The target is an ABM domain-containing protein from a Gammaproteobacteria bacterium.

Target sequence: MSEKVIEMATIKLLPGKTEQDLLQASEKFQQDFVNGLKGFISRELVHVKDNEYADIVHWQSMEDAKAVLTQEMSSDACMGFFSLMEMDKENPEAGVTHFKSLALYEAGHS

Starting nanobody, numbered sequentially along the chain: QVQLVESGGGLVQPGGRLRLSCAASGFTYIILSTQWYRQSPGTERELVAAINWNGSRTDYGDSVKGRFTISRDNAKTTVYLEMNSLKPEDTATYYCSAWYAGGEYWGRGTQVTVSS

In silico complex, binder last:
């Protein structure tokens, strides 16, 4: 019925913000917001290049992934995390892409 | 540097209405959310209402649900708080705050007094 979804959110840090600032805010964001979200599976924060990062999130469904967009405002941890980033004045969601997960291959008994 | 300026406060009779405005200026990135808080002497600041960047999500404190409405203008520079059916308990200094690049920013507040 529901296909699992991968969300990729691109992150460009504001001038003067560091990777340590991002990691610190990311931990609070995880503990105070993400852990309570319906359909959340896993999340990995990655470095891309220079001051660019990405947040890669796995969800049980597209519905679950999109429901998060309406809940973010109610969390200081979520807002504090997003406030470290440059976001387009016209479309703050421009850096967010969702992919349908077709197949996942895992190592056996790793 | 983003600046927030509140206006529209004043003295009003119980049952009356007011509209507060929070005008934002000096921003080059999106304002992620804008909130109204209020505080009376001897109490902690409490959330009154909040609205996200495009207006698709709003939240209200329990004591104001059904009486207050938060909205934003089309240019996304001003956020309004329509306050209806005002009660003496709504008397407070009302503050606008916004989450923006670098953190949370606050206005200086506007006084609302509801008395007979």
């Amino acid at each position: 019925m529901s296909e699992k979804v991968i969300e990729m959110a691109t992150i460009k840090l504001l001038p003067g913000k560091t990777e340590q600032d991002l990691l610190q805010a990311s931990e609070k964001f995880q503990q105070d917001f993400v852990n309570g979200l319906k359909g959340f599976i896993s999340r990995e924060l990655v470095h891309v290049k220079d001051n660019e990062y990405a947040d890669i999130v796995h969800w049980q469904s597209m519905e679950d992934a999109k429901a998060v967009l309406t809940q973010e405002m109610s969390s200081d941890a979520c807002m504090g995390f997003f406030s470290l980033m440059e976001m387009d004045k016209e479309n703050p969601e421009a850096g967010v892409t969702h992919f349908k997960s077709l197949a996942l291959y895992e190592a056996g008994h790793s | 540097q983003v600046q927030l300026v509140e206006s529209g406060g004043g003295l009003v009779q119980p049952g009356g209405r007011l509209r507060l405005s929070c005008a934002a200026s000096g921003f080059t990135y999106i304002i992620l959310s804008t909130q109204w808080y209020r505080q009376s002497p001897g109490t902690e600041r409490e959330l009154v209402a909040a609205i996200n960047w495009n207006g698709s999500r709003t939240d209200y404190g329990d004591s104001v649900k059904g009486r207050f409405t938060i909205s934003r203008d089309n240019a996304k520079t001003t956020v309004y708080l329509e306050m209806n059916s005002l009660k003496p308990e709504d008397t407070a200094t009302y503050y606008c705050s916004a989450w923006y690049a670098g953190g949370e920013y606050w206005g200086r507040g506007t006084q609302v007094t509801v008395s007979s």

All structures and outcomes here are computed predictions, untested by experiment.

The first variant changes the binder's Q to H at position 35, in CDR1, where Q35 has no steady contact with the target. The predicted effect is negative, and the starting design remains the parent. The variant cannot be placed reliably on the target, and the contacts do not explain why.

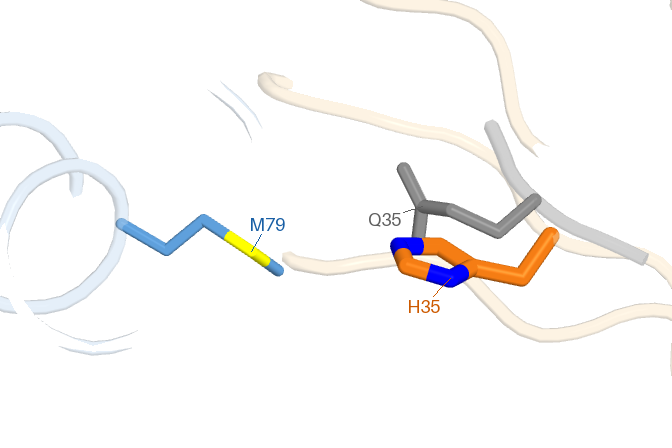
Q to H at position 35 near target M79, with the old side chain gray, the new one orange and the target blue. In every panel, a dashed line is a polar contact in that particular model; the text follows the consensus of the predictions, so the two can differ.

Two replacements come together: F to D at position 27 in CDR1 and R to F at position 57 in CDR2. F27 rests on target K89, while R57 touches target T70 and M73 and hydrogen-bonds to the T70 backbone. The pair is predicted to be harmful. No dependable pose emerges. Phenylalanine cannot supply arginine's side-chain hydrogen bond, but losing the ring at 27 could matter as much.

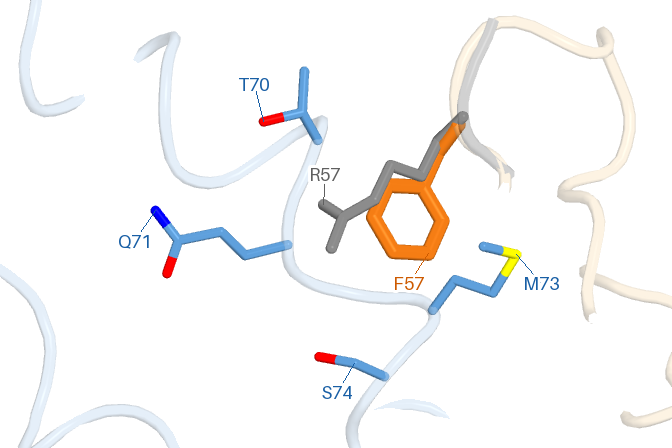
R to F at position 57, overlaid on the parent's pose, with target T70, Q71, M73 and S74.

In CDR1, I to F at position 30 accompanies L to F at position 32. I30 pairs its backbone with target M87 and touches M87, K89 and P92; L32 lies against target F82 and M87. The predicted effect is negative. The binding geometry becomes uncertain, perhaps because two rings crowd the area around target M87.

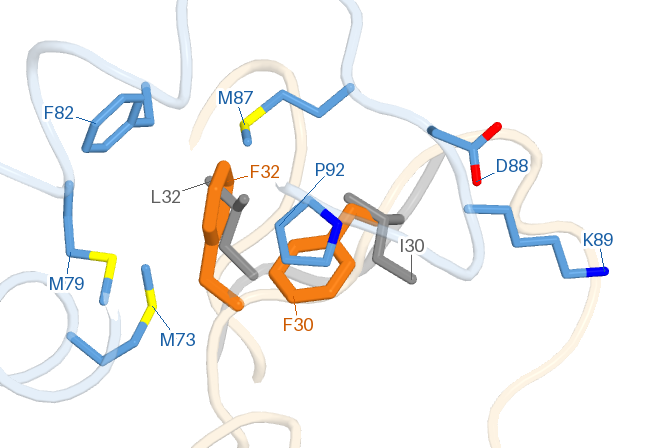
I to F at position 30 and L to F at position 32, with target F82, M87, K89 and P92.

Next is N to Q at position 52, a CDR2 residue that touches target M73. This replacement is predicted to be helpful, and the variant becomes the parent. Q52 keeps the contact and adds a hydrogen bond to the M73 backbone, while binder S33 now meets target M79. The extra methylene probably brings the amide within bonding distance.

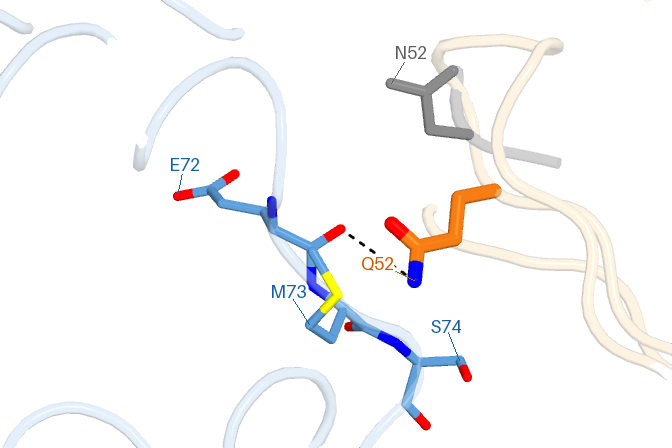
N to Q at position 52, with target E72, M73 and S74.

The neighboring replacement is W to Y at position 53, where the tryptophan sits against target P92. Its predicted effect is strongly negative. With no trustworthy pose to inspect, one possibility is that this parent depends on the broad indole surface to hold CDR2 in place.

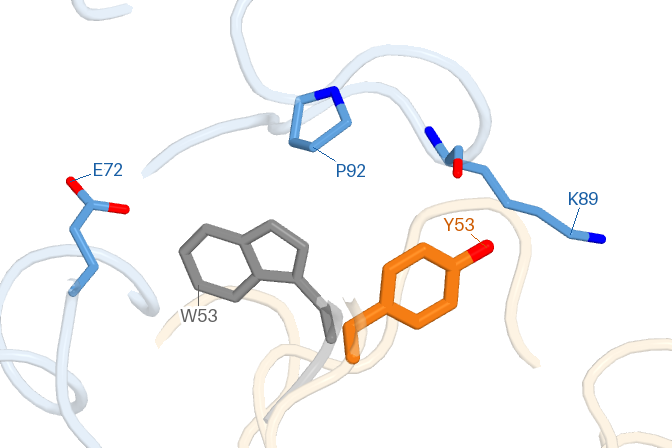
W to Y at position 53, overlaid on the parent's pose, with target E72, K89 and P92.

Q to I at position 52 is combined with E to R at position 104, in CDR3. Q52 touches target M73 and bonds to its backbone, whereas E104 has no lasting partner. The predicted effect is positive, and both replacements pass into the parent. I52 keeps the M73 contact without the hydrogen bond, and R104 forms a salt bridge with target D76. The pose shifts: binder W53 gains target M87 and a bond to the D88 backbone, binder Y29 trades target E86 for P15, and binder F27 leaves target K89. The new charge pair plausibly helps, though neither replacement is tested alone.

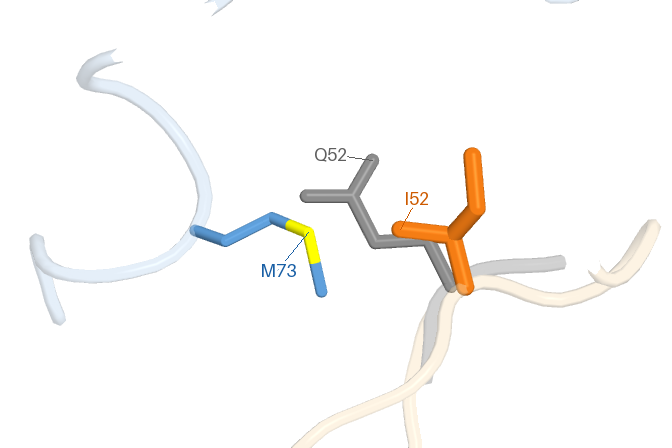
Q to I at position 52 beside target M73, with the earlier binder overlaid on the variant's pose.

This variant carries Y to A at position 29, L to V at position 32 and G to S at position 102. Y29 covers target L14 and P15, L32 touches target M79, F82, S83 and M87, and the backbone of G102, in CDR3, hydrogen-bonds to target S83. The set is predicted to be very harmful. Its placement is unresolved. Trimming the two CDR1 side chains could remove hydrophobic packing, and serine could disturb CDR3.

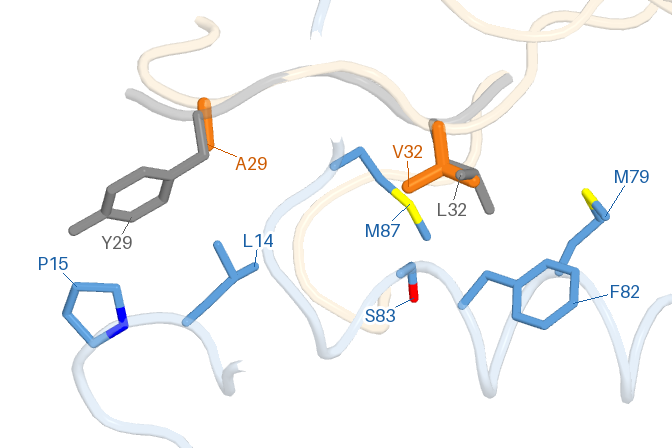
Y to A at position 29 and L to V at position 32, with target L14, P15, F82 and M87.

S to I at position 33, in CDR1, comes with G to M at position 102. S33 only grazes target M79, and G102 makes the backbone link to target S83. A strongly negative effect is predicted. The complex has no reliable arrangement, and added bulk at either site could be responsible.

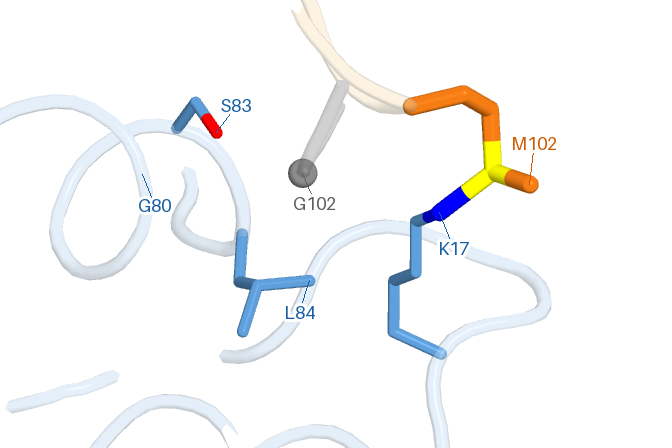
G to M at position 102, with target K17, G80, S83 and L84.

G to S at position 102 now appears alone, altering just the residue bonded to target S83. It is predicted to be very harmful. Even this small side chain leaves the pose undefined, which suggests that glycine's compactness or backbone freedom helps CDR3 settle against the target helix. Losing glycine could be enough to account for the previous two results.

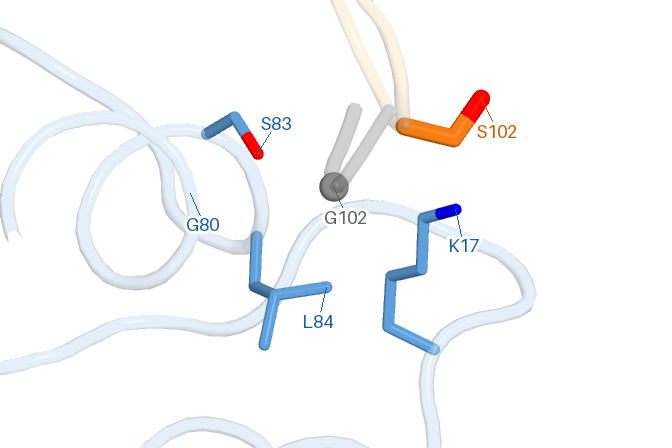
G to S at position 102, with target K17, G80, S83 and L84.

R to D at position 57 reverses the charge of a residue that touches target L69 and bonds to its backbone. The predicted effect is negative. D57 merely brushes target M73, and binder W53 loses a hydrogen bond to the target K89 backbone. Aspartate is probably too short to replace arginine, and may be poorly suited to the vicinity of target E72.

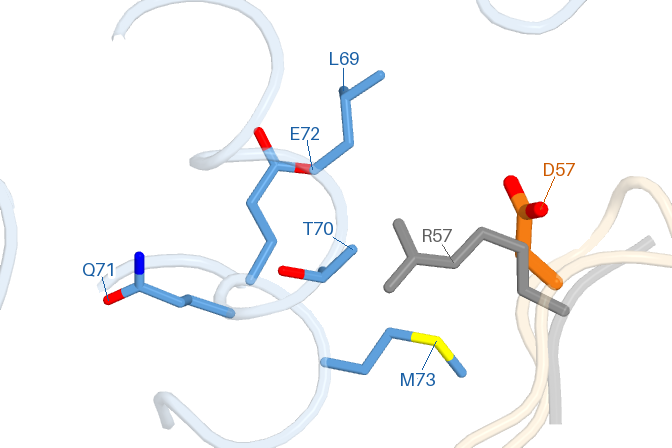
R to D at position 57, with target L69, E72 and M73.

Three replacements arrive together: S to R at position 33, A to Y at position 101 and G to T at position 102. S33 lightly touches target M79, the A101 backbone bonds to target K17 and S83, and G102 also bonds to S83. The combination is predicted to be very harmful. No convincing pose is found. That fits the sensitivity of position 102, although the other two larger side chains may contribute.

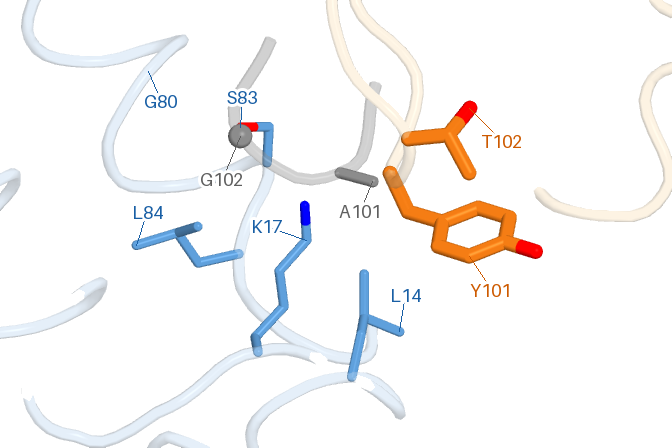
A to Y at position 101 and G to T at position 102, with target L14, K17, S83 and L84.

W to Y at position 53 returns, alongside D to E at position 59, also in CDR2. W53 now touches target M87, K89 and P92 and bonds to the D88 and K89 backbones; D59 scarcely reaches target M73. The predicted effect is positive, making this variant the parent. Y53 lies against target M87, D88, K89 and P92 and retains the D88 bond. E59 touches target M73 and bonds to its backbone, despite approaching the like charge of target E72. Binder S33 and A50 also gain M73, and binder I52 gains target Q71. Tyrosine's effect appears to depend on context, since both the parent and the accompanying replacement differ from before.

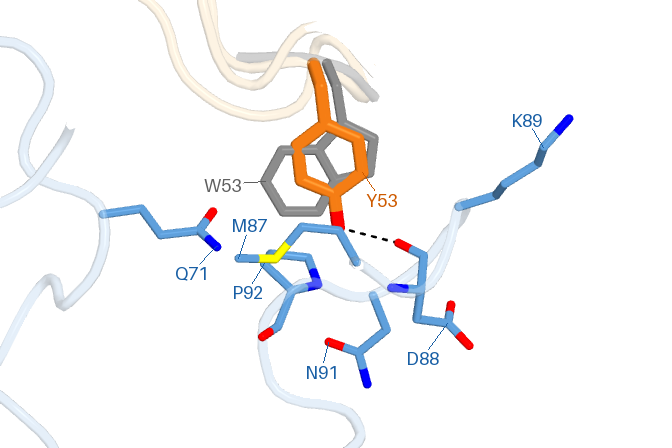
W to Y at position 53, with target M87, D88, K89 and P92.

L to F at position 32 is tried by itself, with leucine touching target M79, F82, S83 and M87. It is predicted to be harmless but brings no clear gain, so the parent keeps leucine. F32 holds the same contacts and adds target Q71. Binder N54 gains target P92, while binder I30 loses target K89. There seems to be room for a ring here, at least in this parent.

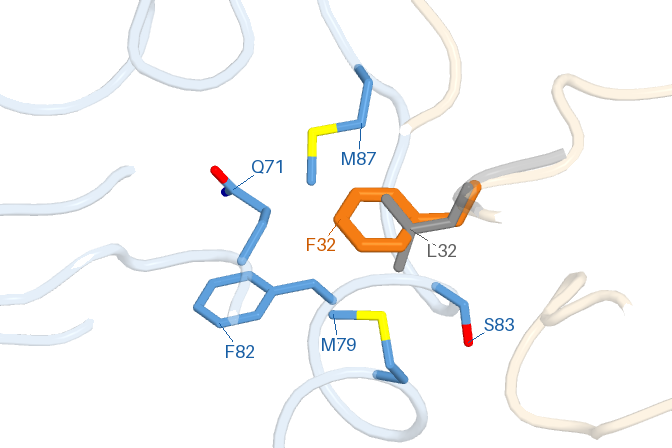
L to F at position 32, with target Q71, M79, F82, S83 and M87.

Y to M at position 29 is paired with G to E at position 102. Y29 rests on target L14 and P15, and G102 bonds to target S83. The prediction is a negative effect. M29 only skims L14. E102 preserves the S83 bonds and adds a salt bridge with target K17, but binder A101 loses its own backbone bond to S83. A side chain at 102 can therefore be accommodated, though the salt bridge apparently does not offset the losses around it and at position 29.

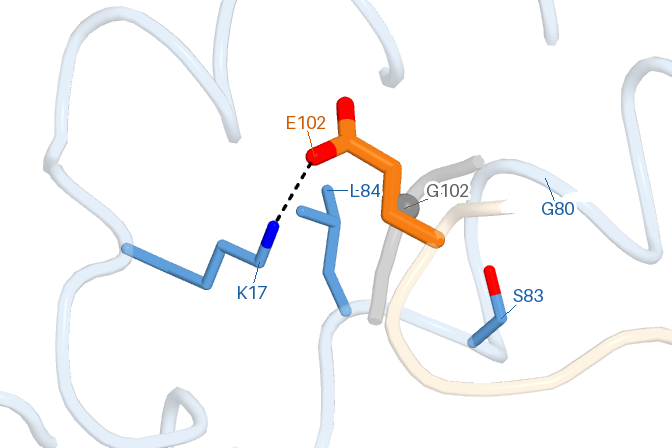
G to E at position 102, with target K17, G80, S83 and L84.

The next variant has L to N at position 32, S to N at position 33 and E to I at position 59. L32 contacts target M79, F82, S83 and M87; S33 and E59 both touch target M73, and E59 bonds to its backbone. Together they are predicted to be very harmful. N32 retains only M87, N33 moves to M79, and I59 touches target M73 and S74 without the bond. Binder I52 loses target Q71 and M73, and binder N54 loses a bond to the target E90 backbone. A polar amide in leucine's hydrophobic site is one likely cost.

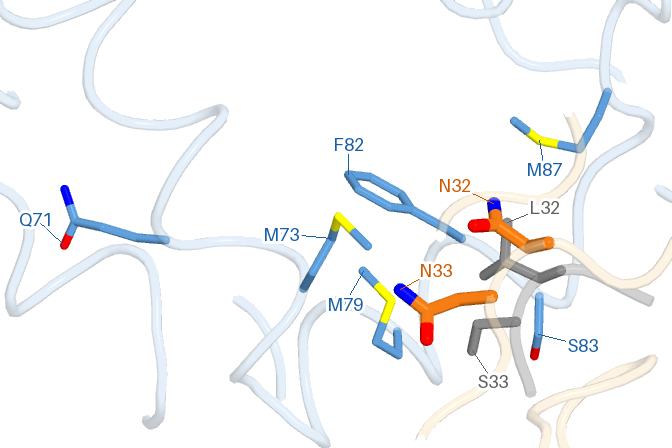
L to N at position 32 and S to N at position 33, with target M73, M79, F82 and M87.

S to P at position 33 accompanies Y to F at position 100, in CDR3. S33 touches target M73, and Y100 makes marginal contact with target S83. The predicted effect is strongly negative. P33 meets target M79 and F100 meets target L14. Binder Q35 and R57 gain target M73 and binder L47 gains S74, but binder Y29 loses target L14 and P15, and binder I30 loses K89. Proline's constrained backbone may reshape CDR1, though its share cannot be separated.

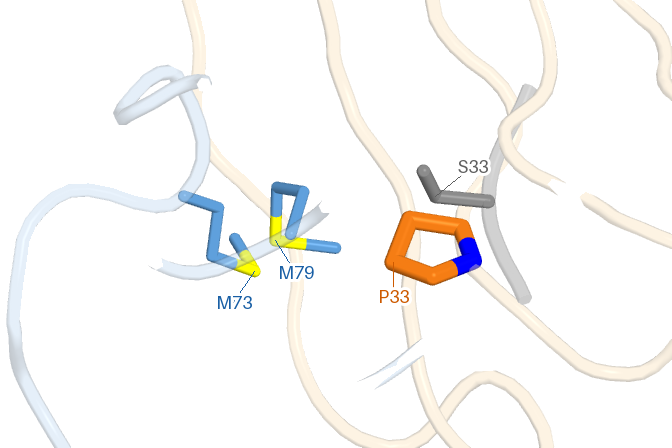
S to P at position 33, with target M73 and M79.

S to Y at position 33 joins I to M at position 51, in CDR2, and E to K at position 59. All three parent residues touch target M73, I51 only faintly, and E59 bonds to its backbone while sitting near target E72. The set is predicted to be helpful and is carried forward. Y33 hydrogen-bonds to E72 and lies against target E72, M73, M79 and F82. K59 touches target M73 and S74 and bonds to S74, while M51 stays peripheral. Binder I52 trades target Q71 and M73 for P92, which binder N54 also reaches. Binder R57 gains a salt bridge with target E93, and binder L32 loses M79. Filling a hydrophobic space and removing a charge repulsion are both plausible benefits, but neither is isolated.

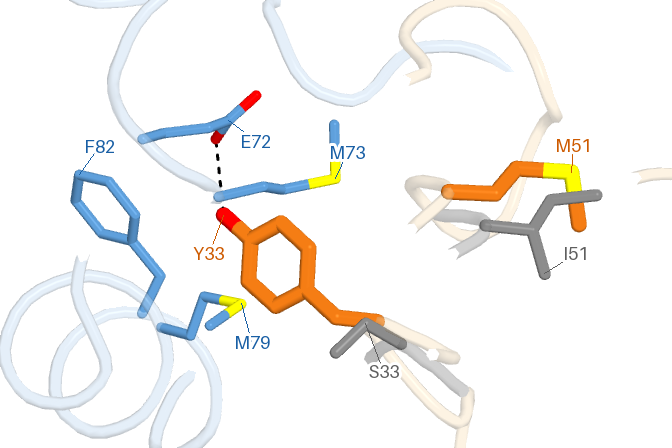
S to Y at position 33 and I to M at position 51, with target E72, M73, M79 and F82.

In CDR3, A to H at position 101 comes with G to L at position 102. Both parent backbones bond to target S83, and that of A101 also bonds to target K17. A strongly negative effect is predicted. H101 touches target L14 and K17, keeps the K17 bond and adds one to the target P15 backbone, while L102 touches target L84. Neither bonds to S83, a loss that probably outweighs the added packing.

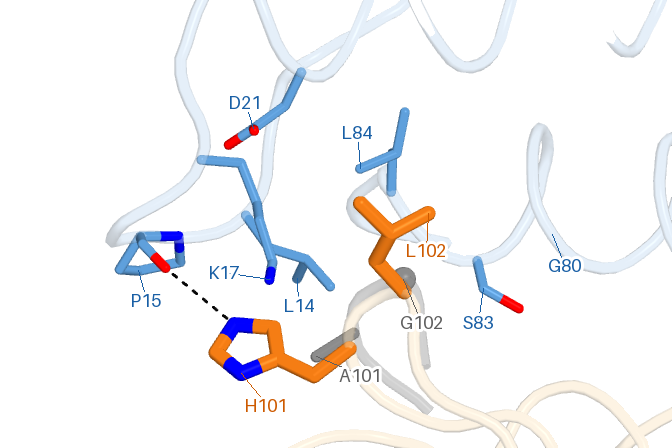
A to H at position 101 and G to L at position 102, with target L14, P15, K17, S83 and L84.

The best design overall carries Y33, M51, I52, Y53, K59 and R104. Relative to the start, their combined predicted effect is strongly positive, and the interface is modelled with confidence.

Final sequence: QVQLVESGGGLVQPGGRLRLSCAASGFTYIILYTQWYRQSPGTERELVAAMIYNGSRTKYGDSVKGRFTISRDNAKTTVYLEMNSLKPEDTATYYCSAWYAGGRYWGRGTQVTVSS

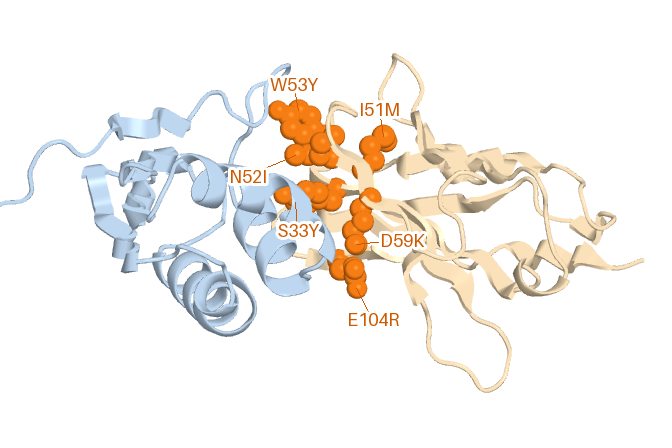
The final complex, with the target pale blue, the binder pale orange and side chains that differ from the start as orange spheres.

Against this target, the predictions favor hydrophobic and aromatic side chains over its M73, M79, F82 and M87. Binder I30, L32, Y33 and W99 cover that surface, with Y33 also bonding to target E72; phenylalanine is tolerated at 32. On the flanks, binder Y29 covers target L14 and P15, while binder I52 and Y53 meet target P92, the preferred ring at 53 depending on context.

They also favor positive charge near the target's acidic residues: binder R104 pairs with target D76, binder R57 pairs with target E72 and E93, and binder K59 bonds to target S74. In CDR3, small A101 and especially G102 suit the backbone pairing with target S83. The predictions disfavor replacing G102, aspartate at 57 and histidine at 35. Less certainly, because they appear only in combinations, they also weigh against losing the ring at 29, a smaller or polar residue at 32, and proline at 33.